# A nanobody against the strand and helix face of a UPF0235 protein

The binder covers a surface of UPF0235 protein A3840_02065, from Alphaproteobacteria, made of a strand near the N-terminus, a neighbouring hairpin and the C-terminal helix. The structures here are predictions, and every verdict on binding comes from scoring them rather than from a measurement.

Target sequence: MQASGLILHVRVTPNAGRDAIMGVESRDDGTSVLRVRVAAVPDKGKANAALMALLARALDVPKSSLSLVSGETGRIKALAVKGDADLLAARARALA

Starting nanobody: QVQLQESGGGLVQPGGSLRLSCAASGFKNPIEYMRWYRQAPGEEREFVAFIRRSNGKINYADSVKGRFTISRDNGKNTLYLQMNSLKPEDTAVYFCVAELEPFIYSWGQGTQVTVSS

Predicted structure:
């Protein structure tokens, strides 16, 4: 059985001045991503952990509800967010 | 809620063919872009192809051009990928991907394609 939830596509800028959610970026291939800055260095795991902590707080969900499903070493990442898909979509939309 | 279900994966010899399907259900709005991505062992997921609902625009990654054909069933939101002349480097889990809203996506669980002699 599949867990309920959504996948968010984000573009992460590590080594920033502070953690911040910057808004939506449209890409040439018709996709879009949420631009996110994290203060953490781009060392493996540190930037990803900072990203997941920031998004968990912004979405008002436990950090355990988030998992990285793509982009472990890349700047474009796909994050699964477990939970009520309609509620999560509304919360995610508000971040833009 | 939107659900995507891939099927049609399997084991084939080099030069063989497979046809992947993705059935989409539970959507509230028409899905404008549907895509195939793939992920080989130890690699990042990579774009394979997309098809746009409104005008039928299609694009392929260079590595699959001329061998793969993406198509879509009118009115059913069923996505297909016809894969011909398969090579060992096409071995990957293939994912159906739909953008529901800006930056908010649904991904299927994937279907395994293995090309080996």
């Amino acid at each position: 059985m599949q867990a309920s939830g959504l996948i968010l596509h984000v573009r992460v800028t590590p080594n920033a001045g502070r953690d911040a959610i910057m808004g939506v970026e449209s890409r040439d291939d018709g996709t879009s991503v949420l631009r996110v800055r994290v203060a953490a260095v781009p060392d493996k795991g540190k930037a990803n952990a900072a990203l997941m902590a920031l998004l968990a707080r912004a979405l008002d969900v436990p950090k355990s509800s988030l998992s990285l499903v793509s982009g472990e070493t890349g700047r474009i990442k796909a994050l699964a967010v477990k939970g009520d898909a309609d509620l999560l979509a509304a919360r995610a939309r508000a971040l833009a | 809620q939107v659900q995507l279900q891939e099927s049609g994966g399997g084991l084939v010899q080099p030069g063989g063919s497979l046809r992947l399907s993705c059935a989409a259900s539970g959507f509230k709005n028409p899905i404008e872009y549907m895509r195939w991505y793939r992920q080989a062992p130890g690699e990042e997921r990579e774009f394979v192809a997309f098809i746009r609902r409104s005008n039928g625009k299609i694009n392929y990654a260079d590595s699959v051009k001329g061998r793969f054909t993406i198509s879509r069933d009118n009115g059913k939101n069923t996505l297909y990928l016809q894969m011909n002349s398969l090579k060992p480097e096409d071995t990957a889990v293939y994912f159906c991907v739909a953008e529901l809203e800006p930056f908010i996506y649904s991904w299927g669980q994937g279907t395994q394609v293995t090309v080996s002699s």

Numbering is sequential along each chain, with no antibody scheme. Mutations are always in the binder, and the residues it contacts are the target's. Each step is compared with the template, meaning the best design so far.

## CDR3 along the target's strand

Step 1 makes R35N, I104Y and Y105F. In the template, R35 in CDR1 hydrogen bonds to the target's D29 backbone and rests on T31. In CDR3, I104 packs against target L6, L8 and A92, while Y105 pairs backbones with I7, leans on H9 and bonds to the S32 backbone. Computed binding goes down sharply. No reliable pose emerges, so lost polar bonds and crowding at 104 are only suspects.

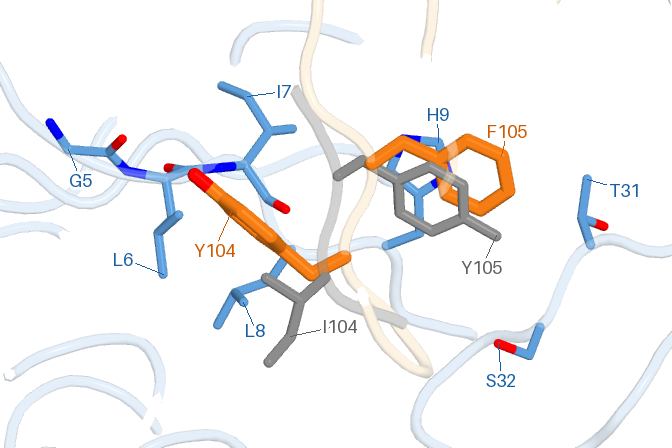
Y105F and I104Y laid onto the template's pose near target L6, I7, L8 and H9, with old side chains gray, new ones orange and target residues blue. Throughout, dashed lines are the polar contacts of just the one model drawn; only those that persist from model to model count as bonds in the text.

Step 2 tries E99H, F103I and Y105S. E99 bonds to target S32, and Y105 lies over I7 and H9. F103 pairs backbones with H9 and fills a hydrophobic pocket of target L8, V24, V33, L34 and A92. The variant is far inferior by the score. H99 touches H9 and T31 but loses the S32 bond, S105 bonds to H9, and I103 no longer reaches A92. A less well filled pocket may be part of the cost.

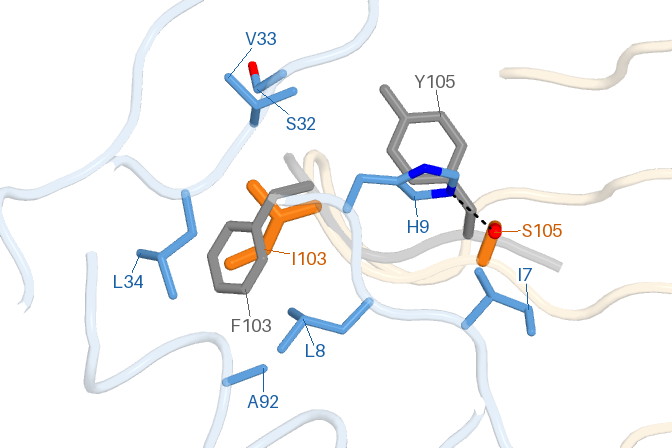
F103I and Y105S with target I7, L8, H9, L34 and A92.

Step 3 pairs F103Y, in that pocket, with S106Y, where the serine has no lasting contact. Computed binding stays about level. Y103 keeps the pocket contacts and bonds to the target's A92 backbone, and Y106 rests on G5. The pocket seems to accept a hydroxyl, though the two effects could be cancelling.

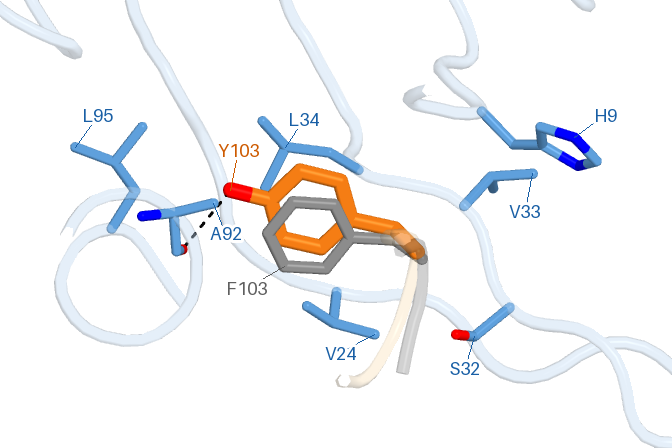
F103Y among target V24, V33, L34 and A92.

Step 4 applies F103D, I104N and Y105K to the stretch that covers the pocket, target L6 and H9. This is expected to hurt badly. The complex cannot be placed with confidence, plausibly because charged and polar groups lose too much by leaving water for a greasy surface.

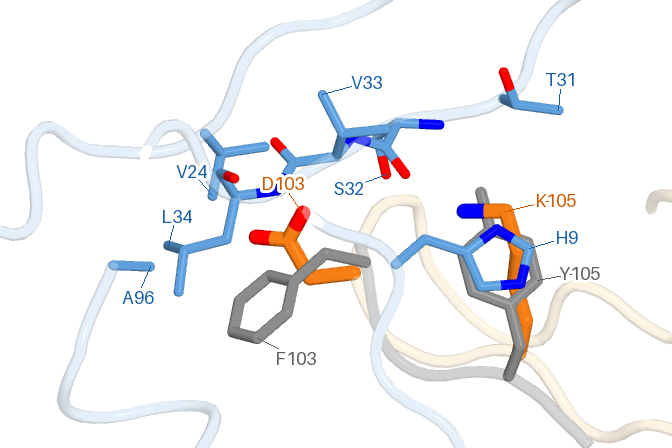
F103D and Y105K laid onto the template's pose near target H9, V24, S32 and L34.

Step 5 combines R35L, F103Y and Y105F, changing the residues that hold the target's D29 backbone, the pocket and the S32 backbone. Computed binding goes down a long way. L35 makes no stable contact, Y103 sits as in step 3, and F105 keeps I7 and H9 but loses S32. Since Y103 was tolerated earlier, the missing bonds at 35 and 105 look the likelier cause.

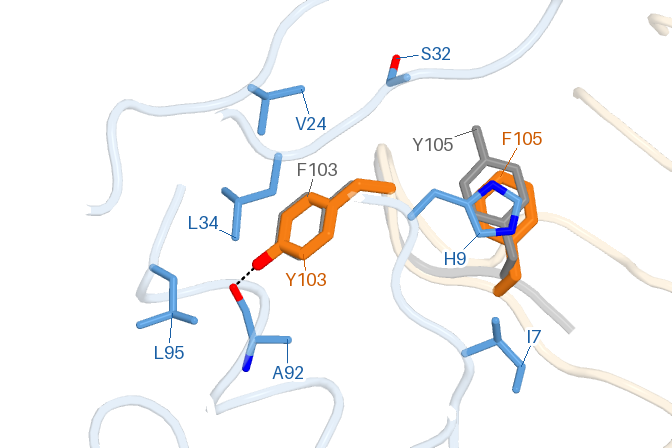
F103Y and Y105F beside target I7, H9, S32 and A92.

Step 6 makes E99D and F103I, at the glutamate bonded to target S32 and the ring in the pocket. By the score, the result is much inferior. The shorter D99 loses hold of the target, while I103 touches every pocket residue, including A92. Touching the walls may not equal filling the space, but the lost S32 bond could also be responsible.

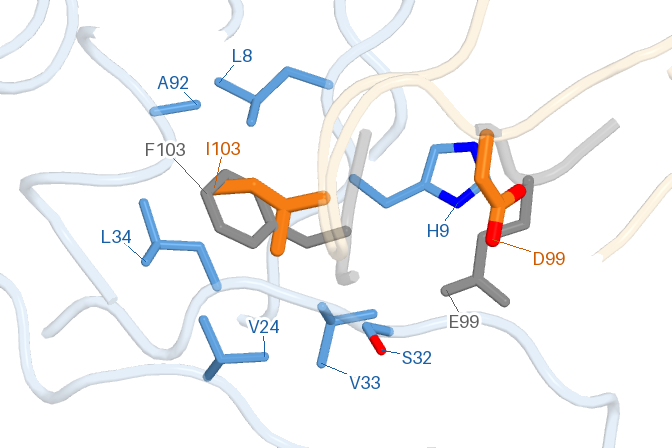
F103I and E99D near target L8, V24, S32 and L34.

Step 7 is Y105D alone, replacing the ring that covers target I7 and H9 and bonds to S32. Computed binding goes up, and this becomes the template. D105 keeps the I7 backbone pairing and hydrogen bonds to H9, a natural partner for a carboxylate. The pose also shifts: binder V2 and L100 meet target A85, binder K28 meets D86, and I104 leaves L6. The gain may owe as much to this reseating as to the new bond.

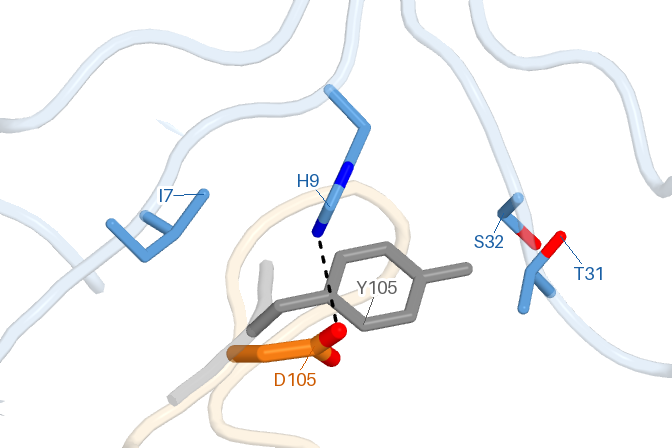
Y105D with target I7, H9, T31 and S32.

## The helix contacts and the rim

Step 8 brings K28S, E101T and S106Y. K28 in CDR1 forms a salt bridge with target D86, E101 forms one with R93 while lying on A89 and A92, and S106 grazes G5 and L6. The set is expected to help, and all three enter the template. S28 hydrogen bonds to D86, T101 only brushes the helix, and Y106 packs on G5 and L6. Exposed salt bridges often contribute little, so trading them for packing could pay, but no single mutation can take the credit.

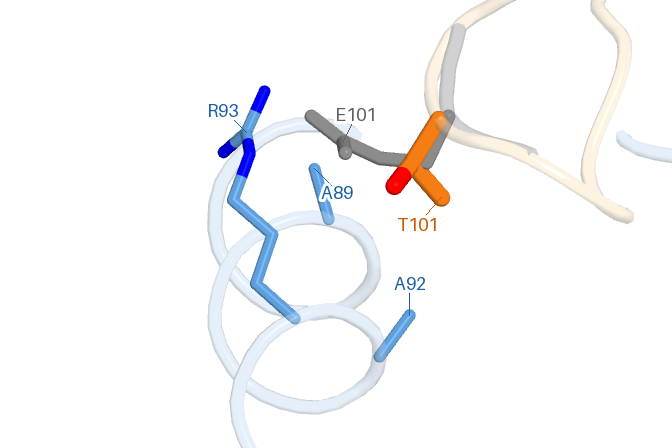
E101T beside target A89, A92 and R93.

Step 9 tests F50Y and D105T. F50 in CDR2 skims target D29 and G30, and D105 bonds to I7 and H9. Computed binding goes down. Y50 has no persistent contact and binder R35 comes off T31, while T105 keeps both bonds. A neutral hydroxyl may suit H9 less than a carboxylate does, or the loss may lie at the hairpin.

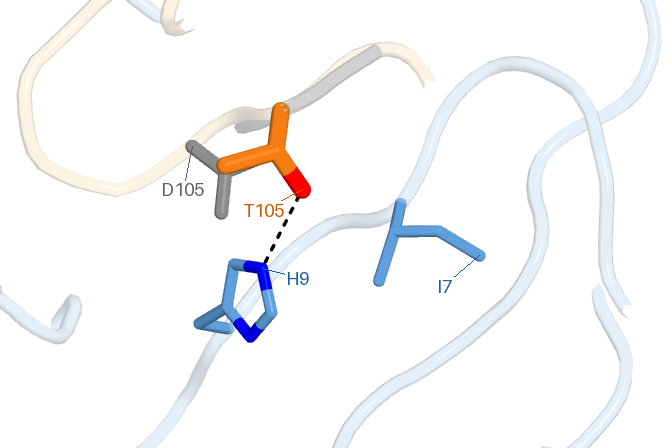
D105T against target I7 and H9.

Step 10 makes S28M, F103Y and D105L, at the residues bonded to target D86, seated in the pocket and bonded to H9. This design is inferior by the score. Y103 again bonds to the A92 backbone, but M28 and L105 merely rest against D86 and H9. Those polar target residues probably prefer hydrogen bonding partners.

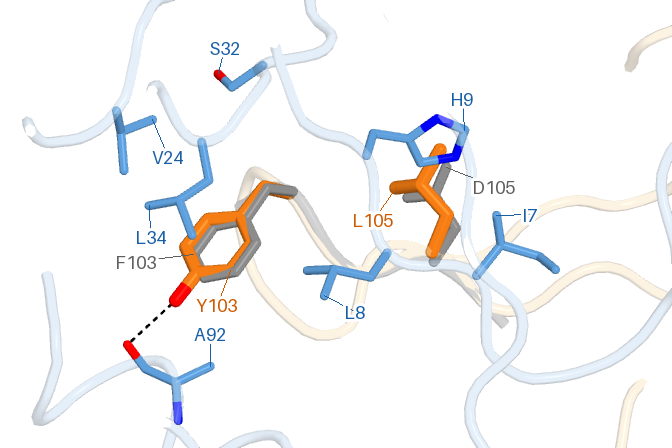
F103Y and D105L with target I7, H9, L34 and A92.

In step 11 the mutations are S28V, F50S and T101S. S28 bonds to target D86, F50 skims the hairpin, and T101 lightly touches the helix. The combination is expected to hurt. V28 contacts D86 without a bond, S50 falls out of contact, and S101 behaves much like threonine. The first two changes offer the more obvious explanation.

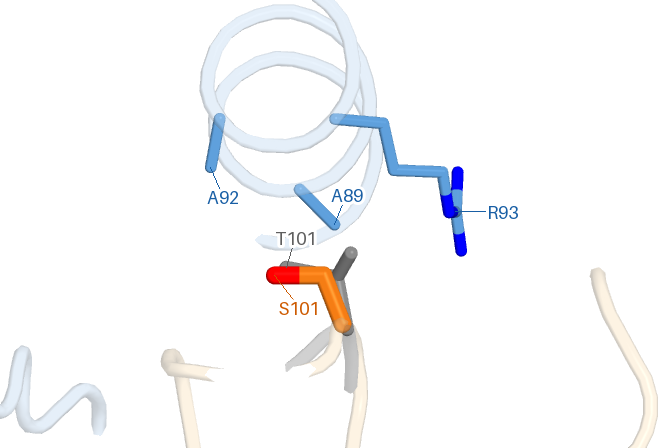
T101S next to target A89, A92 and R93.

Step 12 introduces Y33N, R35K and I104N. Binder Y33 grazes target G30, R35 now bonds to the G30 backbone and rests on T31, and I104 packs on L8. Computed binding goes down steeply, and no dependable pose remains. An amide is probably a poor neighbour for L8, and lysine may not reproduce arginine's bonding, but the effects cannot be separated.

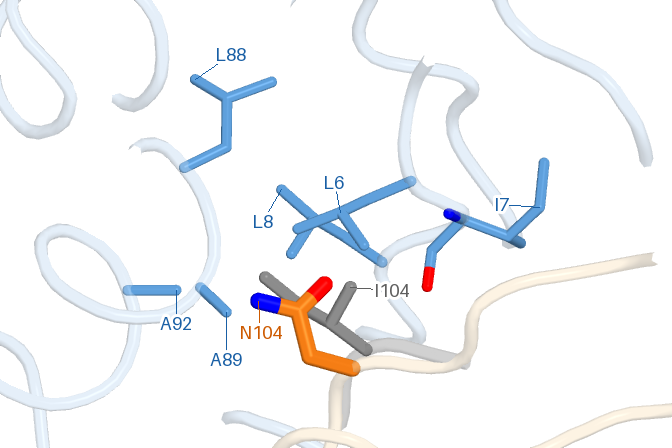
I104N near target L6, L8, A89 and A92.

Step 13 makes N29S and N55D. Binder N29 just reaches target R93, and N55 in CDR2 has no regular partner. The score is essentially unchanged, so the template stays. Neither new residue holds a contact, which suggests both lie outside the working interface.

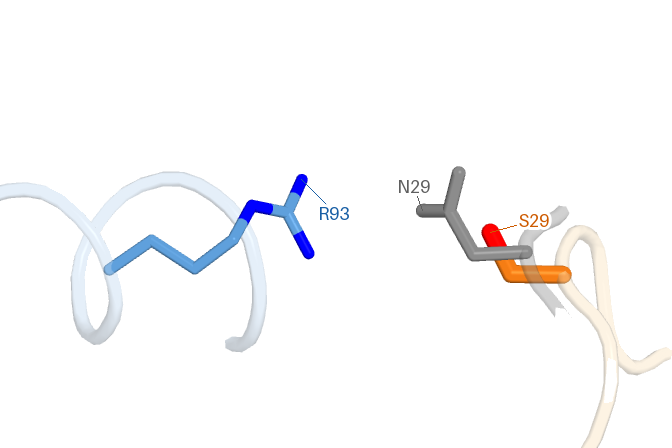
N29S near target R93.

## CDR3 between strand and helix, and the hairpin tip

Step 14 is L100P, at a CDR3 leucine lying on target A85 and A89. It is expected to hurt severely. The prediction no longer settles on a trustworthy pose. Proline lacks a backbone NH and restricts the chain, so it may distort the loop that presents F103.

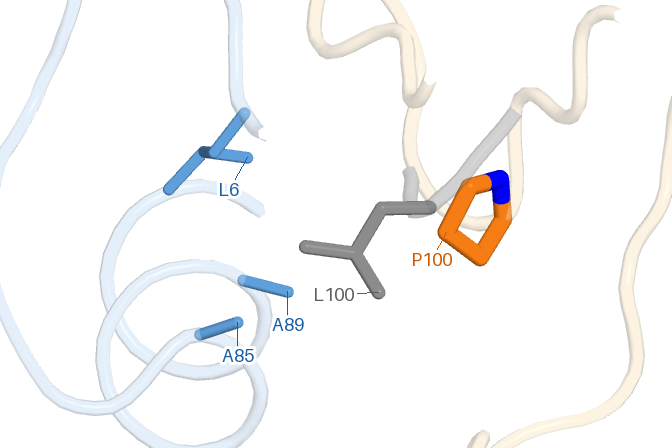
L100P near target L6, A85 and A89.

Step 15 combines F50W and I104L. F50 only skims target D29 and G30, and I104 packs on L8 alone. The pair is superior by the score and joins the template. W50 bonds to the D29 backbone, presumably through its indole NH, and packs on G30. L104 spans target L6, L8 and A89, probably helped by branching farther from the backbone. Either could supply the gain, which comes even though binder L100 leaves A85 and A89.

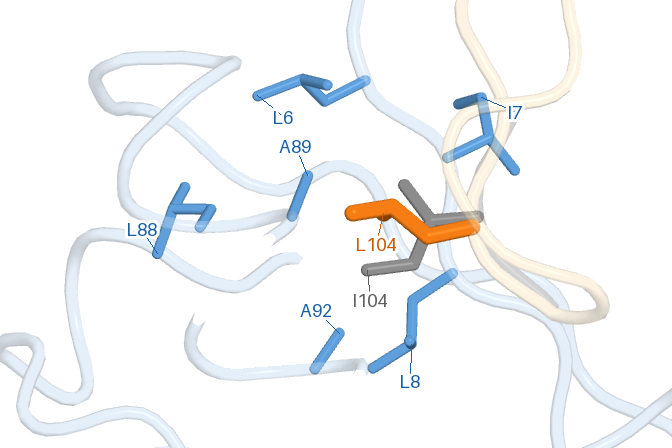
I104L among target L6, L8, L88 and A89.

Step 16 is Y106Q, replacing the ring that lies on target G5 and L6. Computed binding goes down. Q106 only brushes G5, L6 and A85, and binder L104 swaps L6 for L88. A flat ring likely covers the exposed backbone at glycine better than a flexible amide does.

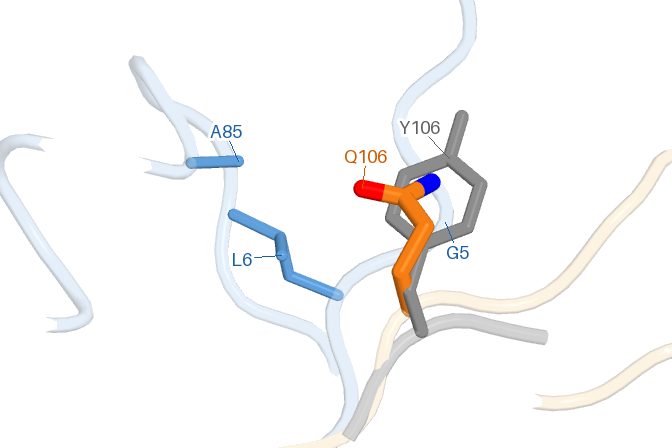
Y106Q with target G5, L6 and A85.

Step 17 tries P102T, L104I and D105Y. P102 grazes target V24 and S32, L104 spans L6, L8 and A89, and D105 bonds to H9. The variant is markedly inferior by the score. T102 packs on V24, I104 touches just L8 and A92, and Y105 regains S32 but loses the H9 bond. The reversals fit steps 7 and 15, and removing proline may also loosen the loop.

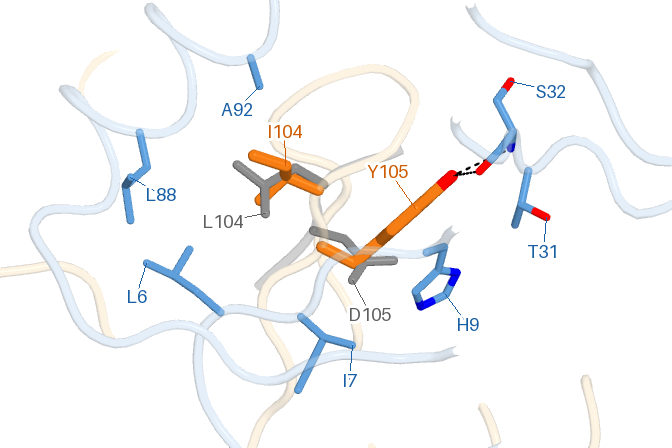
L104I and D105Y beside target L6, I7, H9, S32 and A92.

Step 18 is R35L alone, at the arginine bonded to the target's G30 backbone. Computed binding goes down heavily. L35 makes no lasting contact, and binder W50 loses its bond to D29. Arginine thus appears both to grip the hairpin and to support the tryptophan's contact.

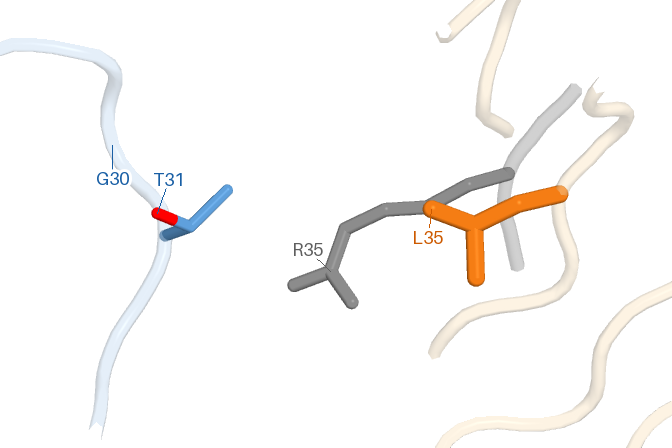
R35L near target G30 and T31.

## The whole interface

The best design comes from step 15 and carries K28S, F50W, E101T, I104L, Y105D and S106Y. It is far superior to the start by the score, with a confidently predicted interface.

Final nanobody: QVQLQESGGGLVQPGGSLRLSCAASGFSNPIEYMRWYRQAPGEEREFVAWIRRSNGKINYADSVKGRFTISRDNGKNTLYLQMNSLKPEDTAVYFCVAELTPFLDYWGQGTQVTVSS

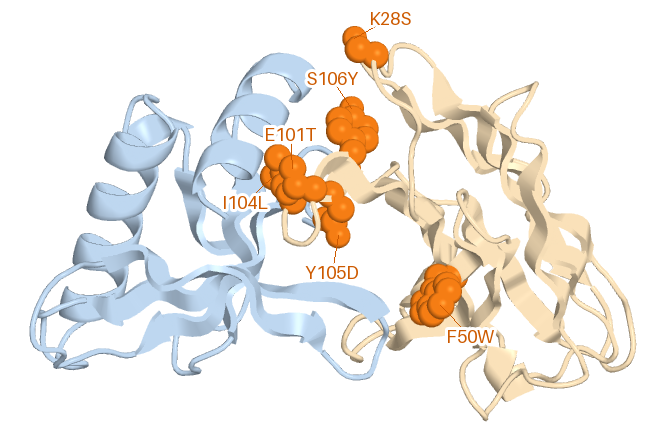
The final complex, with the target pale blue, the binder pale orange and the side chains that differ from the start as orange spheres.

The predictions favor a binder that extends the target's sheet, pairing the backbones of its residues 103, 105 and 107 with target H9, I7 and G5. Along that stretch they favor phenylalanine at 103 for the pocket around target L8, V24 and L34, leucine at 104 between strand and helix, aspartate at 105 for H9, and tyrosine at 106 over G5 and L6.

At the hairpin, they favor arginine at binder 35 and tryptophan at 50, both bonding to the target's backbone. Against the helix, serine at 28 bonding to target D86 and threonine at 101 appear sufficient without salt bridges. The choices at 35, 105 and 106 have support from single mutations, while the rest are inferred from combinations.

The predictions argue most directly against leucine at binder 35, proline at 100, tyrosine at 105 and glutamine at 106. With less certainty, they also disfavor replacing E99, putting isoleucine or aspartate at 103, asparagine at 104, or a hydrophobic side chain at 28.